The target was PtsN, a PTS IIA-like nitrogen-regulatory protein from Pseudomonadota: MNRLAQILPKENIRISLKATSKKRVFEQASLIFESRCNIARSKIFNSLFSREKLGSTGLGNGIAIPHGRLEGLKKSVAVVLSLDVPIPFDAIDGKAVDLLIFLLVPTSSSKDHLEILAEVANMLSDNKFIDELRYSASTDQLYEGICSWVQTDSKIAD

The starting binder was a 64-residue miniprotein: RISFIVRDSNGNEFAYVVMRDRDTGELYLFVFTDREDLTPELRRDLERFARENGYRLVIMLLEQ

In silico complex, binder last:
Amino acid sequence: MNRLAQILPKENIRISLKATSKKRVFEQASLIFESRCNIARSKIFNSLFSREKLGSTGLGNGIAIPHGRLEGLKKSVAVVLSLDVPIPFDAIDGKAVDLLIFLLVPTSSSKDHLEILAEVANMLSDNKFIDELRYSASTDQLYEGICSWVQTDSKIAD
Amino acid sequence: RISFIVRDSNGNEFAYVVMRDRDTGELYLFVFTDREDLTPELRRDLERFARENGYRLVIMLLEQ
Repeated sequence: MNRLAQILPKENIRISLKATSKKRVFEQASLIFESRCNIARSKIFNSLFSREKLGSTGLGNGIAIPHGRLEGLKKSVAVVLSLDVPIPFDAIDGKAVDLLIFLLVPTSSSKDHLEILAEVANMLSDNKFIDELRYSASTDQLYEGICSWVQTDSKIAD
Repeated sequence: RISFIVRDSNGNEFAYVVMRDRDTGELYLFVFTDREDLTPELRRDLERFARENGYRLVIMLLEQ
């Protein structure tokens, strides 16, 4: 089971979300994280949004991977949002974003942060896989797509 | 366990992915690293590597 699947509760997935701005989307993600982590959503929002203000986490092709470290968090956790309408995100390719994977990592887990982001970014470089996620008809289907993903090319240095 | 982390000769750690714009074919090299690991030497090496391979370099810091 890939790293993202290990930290993504099915309950943290939303599809066809109706949000019209980056700030609104980050607020929605923070509410979902709060219900899972017993940490105030304002603290979660500040972590994610202050990182985003340093530079867009848009990867291009309508995809973003907002991320942050959170004091008080015991285990890494993710939220996946698929939007009804793509929103402006200041992505490097100039495209609006409609698929976001939010990642929160404990402040004590620096190496895990890099490893998780690397795997997620590689997962999201596969356009066929991304289209499967975008066309998912339900949160169950999207969740199963992520859980079944297997890396076909390894970039691991021994 | 599979690891995507690369270390330079000074022990600085980063990860990377090459993303292809599905409309134009333009290649982006996204590099993930901590601010403390992004030394001037590493940045210069990454810029050279990107230039040599036709990538547009994007540095994606893990934290503030």

The site combined a helical target surface around Leu114, Ala118 and Ala121 with loops bearing Leu59 and Ile92, bordered by charged residues such as Arg69 and Lys95. The binder covered it with strands and loops. All structures and binding changes here were computed, not measured. Each design was compared with the template, the best sequence so far, initially the starting binder.

## Design 1

Changing Val17 to His and Phe30 to Ser was predicted to lower affinity sharply. On adjacent strands, Val17 had packed against target Ala121 and Asn122, and Phe30 against target Leu59. The variant had no reliable pose. Losing hydrophobic packing was a plausible cause, but neither substitution could be blamed individually.

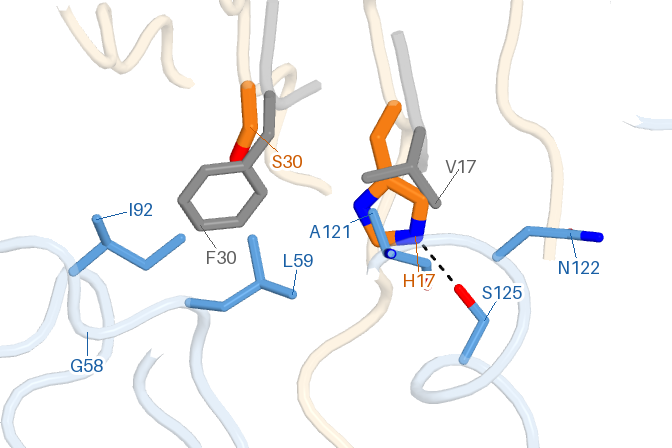
Val17 to His and Phe30 to Ser near target Leu59, Ala121 and Asn122, with old side chains gray, new ones orange and target residues blue. Each close-up shows one of several predicted models, with close polar atoms joined by dashes; the discussion ignores those that don't recur across predictions.

## Design 2

With Arg56 to Glu and Leu61 to Tyr, the binder likely ranked alongside the template, which was kept. Glu56 only grazed target Ile92, where arginine had packed. Tyr61 retained a backbone hydrogen bond to target Arg51 but lost that to His67, apparently at little cost.

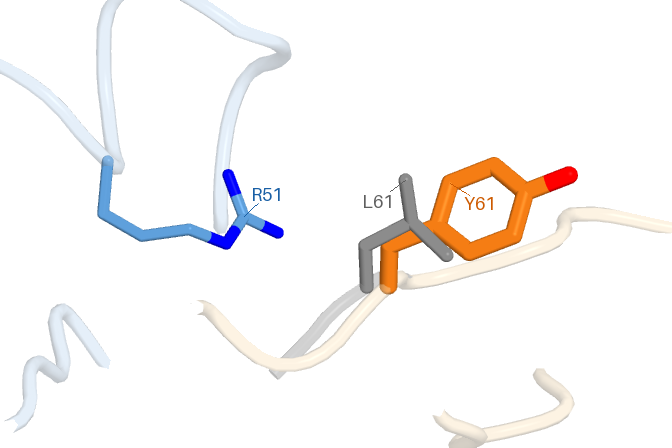
Leu61 to Tyr beside target Arg51.

## Design 3

The sequence containing Val17 to Ile bound more loosely in the model. This strand position still contacted target Ala121 and Asn122, but binder Phe4 lost target Ala118 and Gln151. The extra methyl group may have crowded a snug fit.

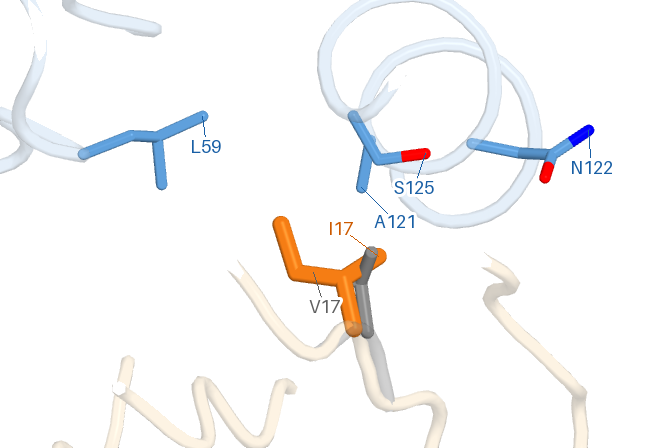
Val17 to Ile near target Ala121 and Asn122.

## Design 4

The predicted effect of Phe32 to Arg with Gln64 to Ser was a large drop in binding. Phe32, on a strand, had rested against target Ile65 and Ala121, while terminal Gln64 merely brushed target Leu54. No dependable pose emerged. A charge in that nonpolar patch seemed the likelier cause, though it was never tested alone.

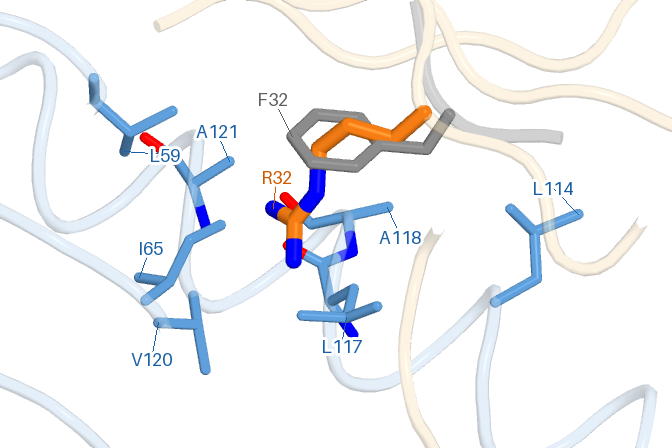
Phe32 to Arg, overlaid on the template's pose, near target Ile65 and Ala121.

## Design 5

Computationally, the binder carrying Ile2 to Glu and Arg56 to Ile bound comparably to the template, which remained in place. Ile2 had grazed target Ile156, and Arg56 had packed against target Ile92. Neither replacement made a lasting contact, suggesting that both contacts were dispensable.

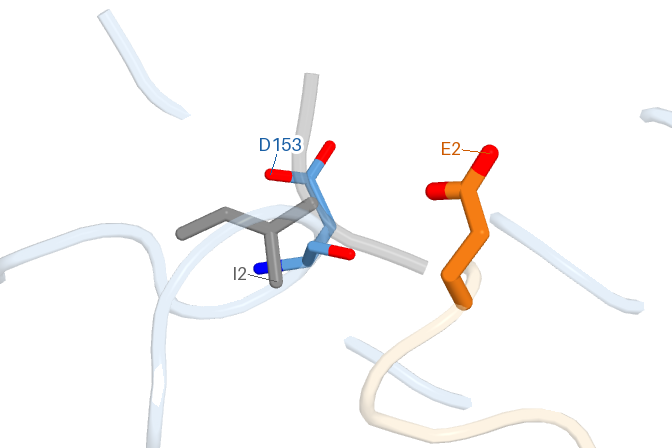
Ile2 to Glu near target Asp153, with the old binder overlaid on the new pose.

## Design 6

With Phe4 to Leu, the modelled binder gripped the target better and became the template. In the N-terminal loop, leucine kept phenylalanine's packing against target Ala118 and Glu119 but gave up Gln151. The smaller hydrophobic side chain may have sat more comfortably against the helix.

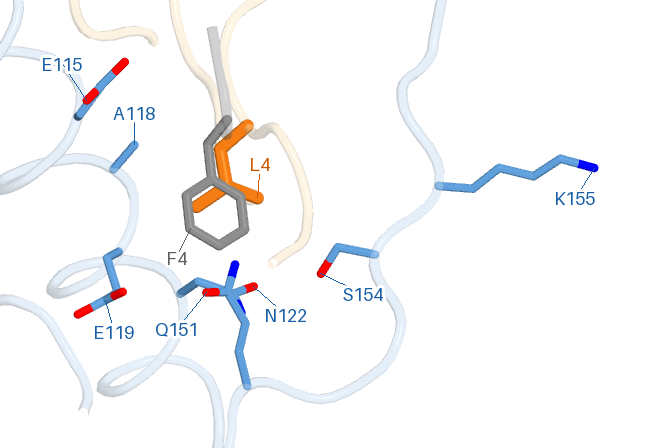
Phe4 to Leu near target Ala118, Glu119 and Gln151.

## Design 7

Per the model, Tyr16 to Glu probably lowered affinity. This strand residue had scarcely reached target Lys155, and glutamate found no steady partner. Binder Ala15 lost target Ala118, while binder Glu63 gained a salt bridge to target Arg69. These mixed shifts did not clearly explain the decline.

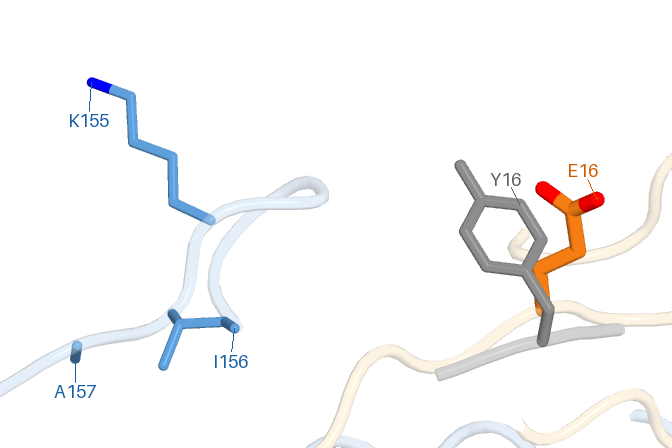
Tyr16 to Glu near target Lys155, Ile156 and Ala157.

## Design 8

With Ile5 to Val and Glu63 to Ser, the binder likely ranked above the template and replaced it, retaining Leu4. Val5 preserved isoleucine's packing against target Leu114 and Glu115. In the C-terminal loop, Glu63 had only skimmed target Arg51 and Leu54, whereas serine settled against Arg69. Binder Ser3 also gained a hydrogen bond to target Glu115, and binder Met60 exchanged target Leu59 for His67. Smaller side chains may have eased the fit, but neither substitution was tested separately.

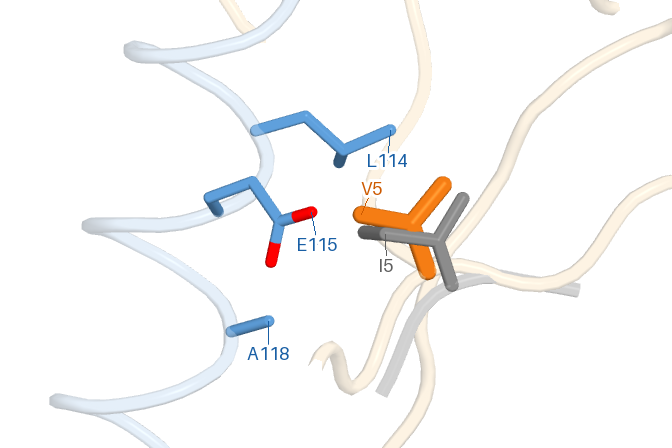
Ile5 to Val beside target Leu114, Glu115 and Ala118.

## Design 9

The sequence containing Ser3 to Gly was predicted to bind more loosely. Glycine lacked the hydroxyl for serine's hydrogen bond to target Glu115, and binder Arg1 left target Arg3. Added flexibility may also have unsettled this loop.

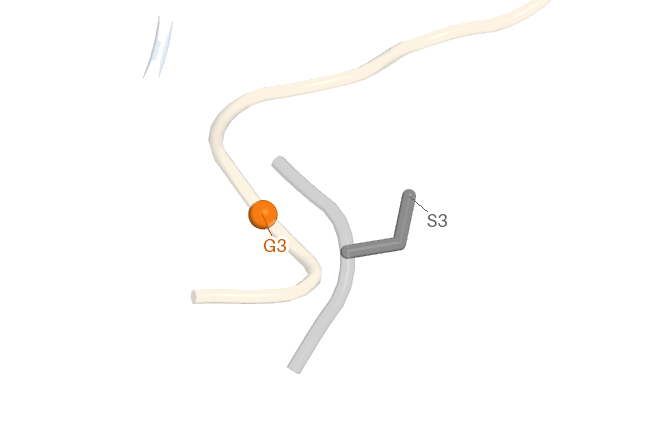
Ser3 to Gly, with the old binder overlaid on the new pose and no target residue close enough to draw.

## Design 10

Combining Ile2 to Asn with Ser3 to Gly reduced computed binding. Ile2's faint contact with target Arg3 and Ser3's bond to target Glu115 gave way to glancing contacts with target Gln151. Glycine alone had already been unfavorable, so asparagine evidently offered no rescue.

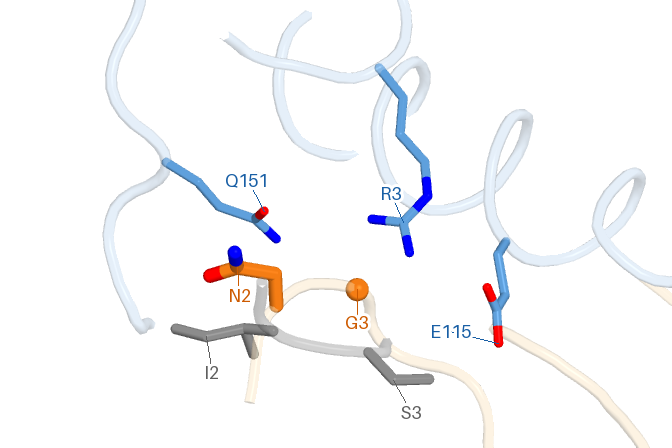
Ile2 to Asn and Ser3 to Gly near target Arg3, Glu115 and Gln151.

## Design 11

Computationally, the binder carrying Leu4 to Arg bound less favorably than the template. Leucine had packed against target Ala118, Glu119 and Asn122, whereas arginine only brushed Lys155. Binder Ser3 shifted its hydrogen bond from target Glu115 to the Ala118 backbone. Despite the nearby acids, position 4 seemed to favor a compact hydrophobe.

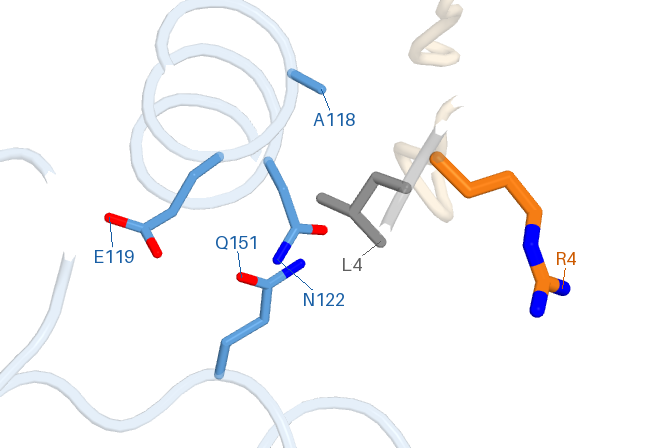
Leu4 to Arg near target Ala118, Glu119 and Asn122.

## Design 12

With Ile2 to Asn and Gln64 to Pro, the predicted grip was about the same, and the template stayed. Asn2 again grazed target Gln151. Proline surrendered glutamine's hydrogen bond to target Ser50 but packed against Ser50, Arg51 and Leu54. Binder Ser3 lost its bond to target Glu115 here too, so that loss alone might not explain the glycine results.

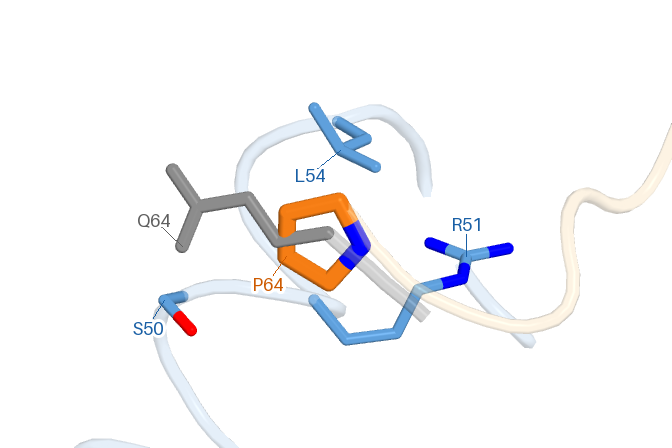
Gln64 to Pro beside target Ser50, Arg51 and Leu54.

## Design 13

Per the model, Asp23 to Trp probably weakened binding. This loop residue traded a salt bridge to target Lys95 for packing against it. Binder Asp21 also lost its bridge to that lysine, and binder Met19 lost target Leu124, suggesting that the bulky ring disturbed its surroundings.

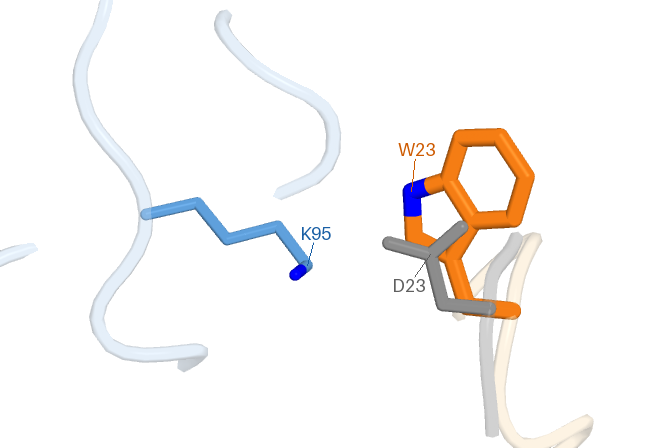
Asp23 to Trp beside target Lys95.

## Design 14

With Leu61 to Tyr alone, the binder likely ranked level with the template, so leucine was retained. Both residues hydrogen-bonded to target Arg51 and His67 through the backbone, which may explain why the side chain mattered little.

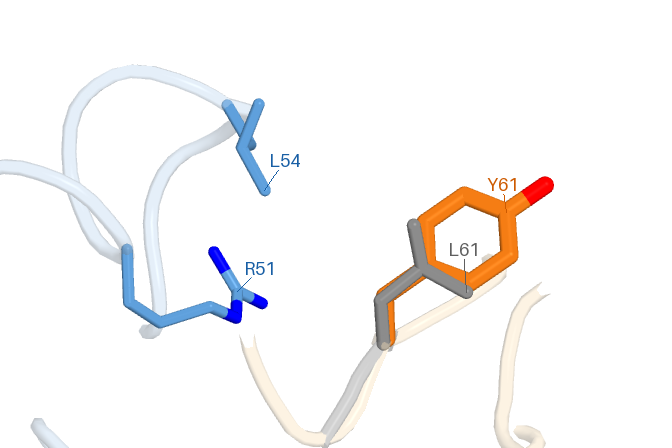
Leu61 to Tyr near target Arg51 and Leu54.

## Design 15

The sequence containing Phe30 to Gly bound far more loosely in the prediction. Removing the ring eliminated its packing against target Leu59, and new hydrogen bonds from binder Tyr28 and Arg56 to the target backbone did not compensate. Glycine may also have destabilized the strand. Together with the earlier serine variant, this suggested a need for hydrophobic bulk here.

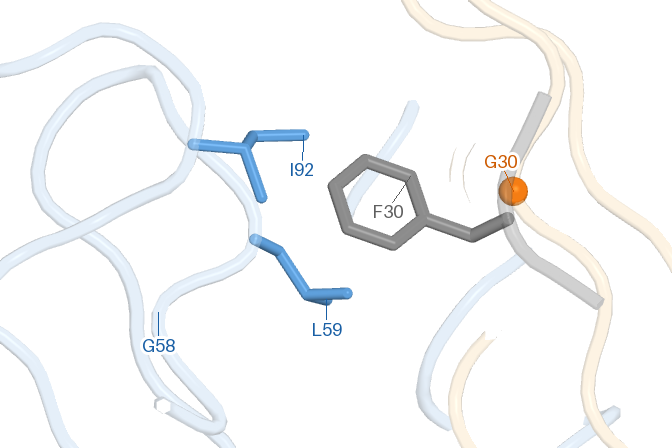
Phe30 to Gly near target Gly58, Leu59 and Ile92.

## Design 16

Pairing the strand substitutions Glu13 to Ile and Arg20 to Trp greatly reduced predicted binding. Position 13 exchanged a salt bridge to target Lys111 for packing against Leu114, while position 20 kept its backbone hydrogen bond to target Asn61. Either the lost charge pair or the added bulk could have been responsible.

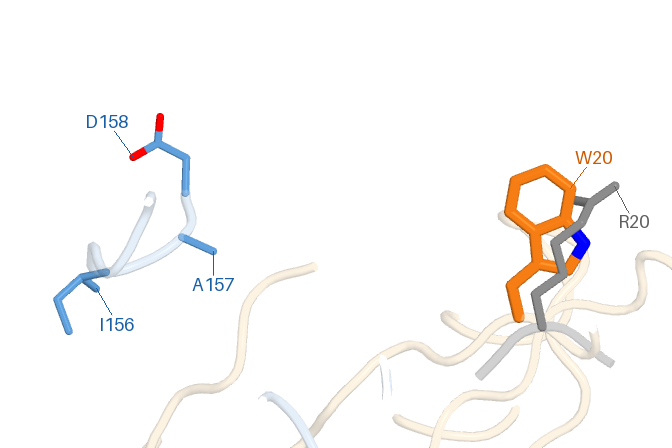
Arg20 to Trp near target Ile156, Ala157 and Asp158.

## Design 17

Computationally, the binder carrying Asp23 to Gln bound comparably to the template and was not adopted. Like tryptophan, glutamine packed against target Lys95 without a salt bridge, but it spared binder Asp21's bridge. Tryptophan's penalty therefore probably came from bulk rather than lost charge.

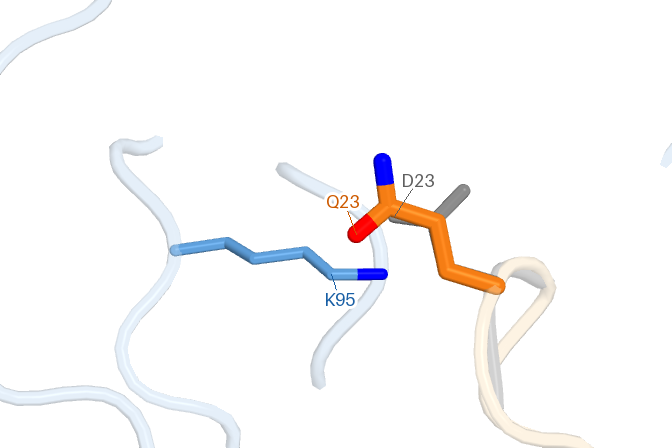
Asp23 to Gln beside target Lys95.

## The final binder

The best was design 8, carrying Phe4 to Leu, Ile5 to Val and Glu63 to Ser. It had a confidently modelled interface and was predicted to bind far better than the starting binder.

Its sequence was: RISLVVRDSNGNEFAYVVMRDRDTGELYLFVFTDREDLTPELRRDLERFARENGYRLVIMLLSQ

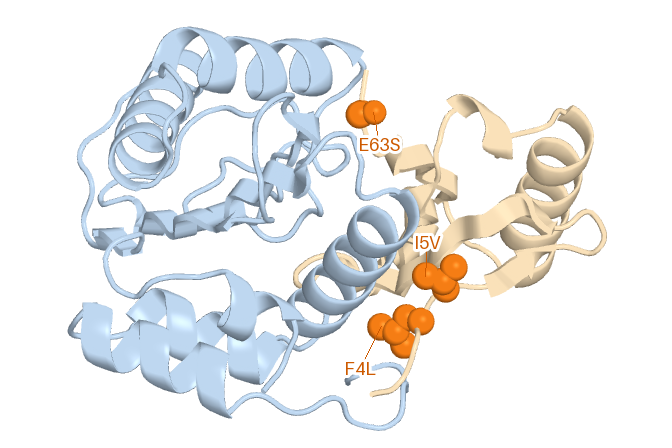
The final complex, with the target pale blue, the binder pale orange and side chains differing from the start as orange spheres.

The predictions favored a closely fitted hydrophobic center. Binder Phe30 against target Leu59 had the clearest support, and Phe32 against target Ile65 and Ala121 probably mattered too. The target helix suited compact nonpolar side chains: leucine at binder position 4, valine at 17 and, less certainly, valine at 5. At the edges, the favored binder had serines at 3 and 63, tyrosine at 16, and acids at 13 and 21 facing target Lys111 and Lys95, though those acids were never substituted alone. Binder positions 2, 56 and 61 tolerated the replacements tried.

The predictions argued against glycine at binder positions 3 and 30, arginine at 4, glutamate at 16, extra bulk at 17 and a large ring at 23, and more tentatively against polar or charged residues in the hydrophobic center.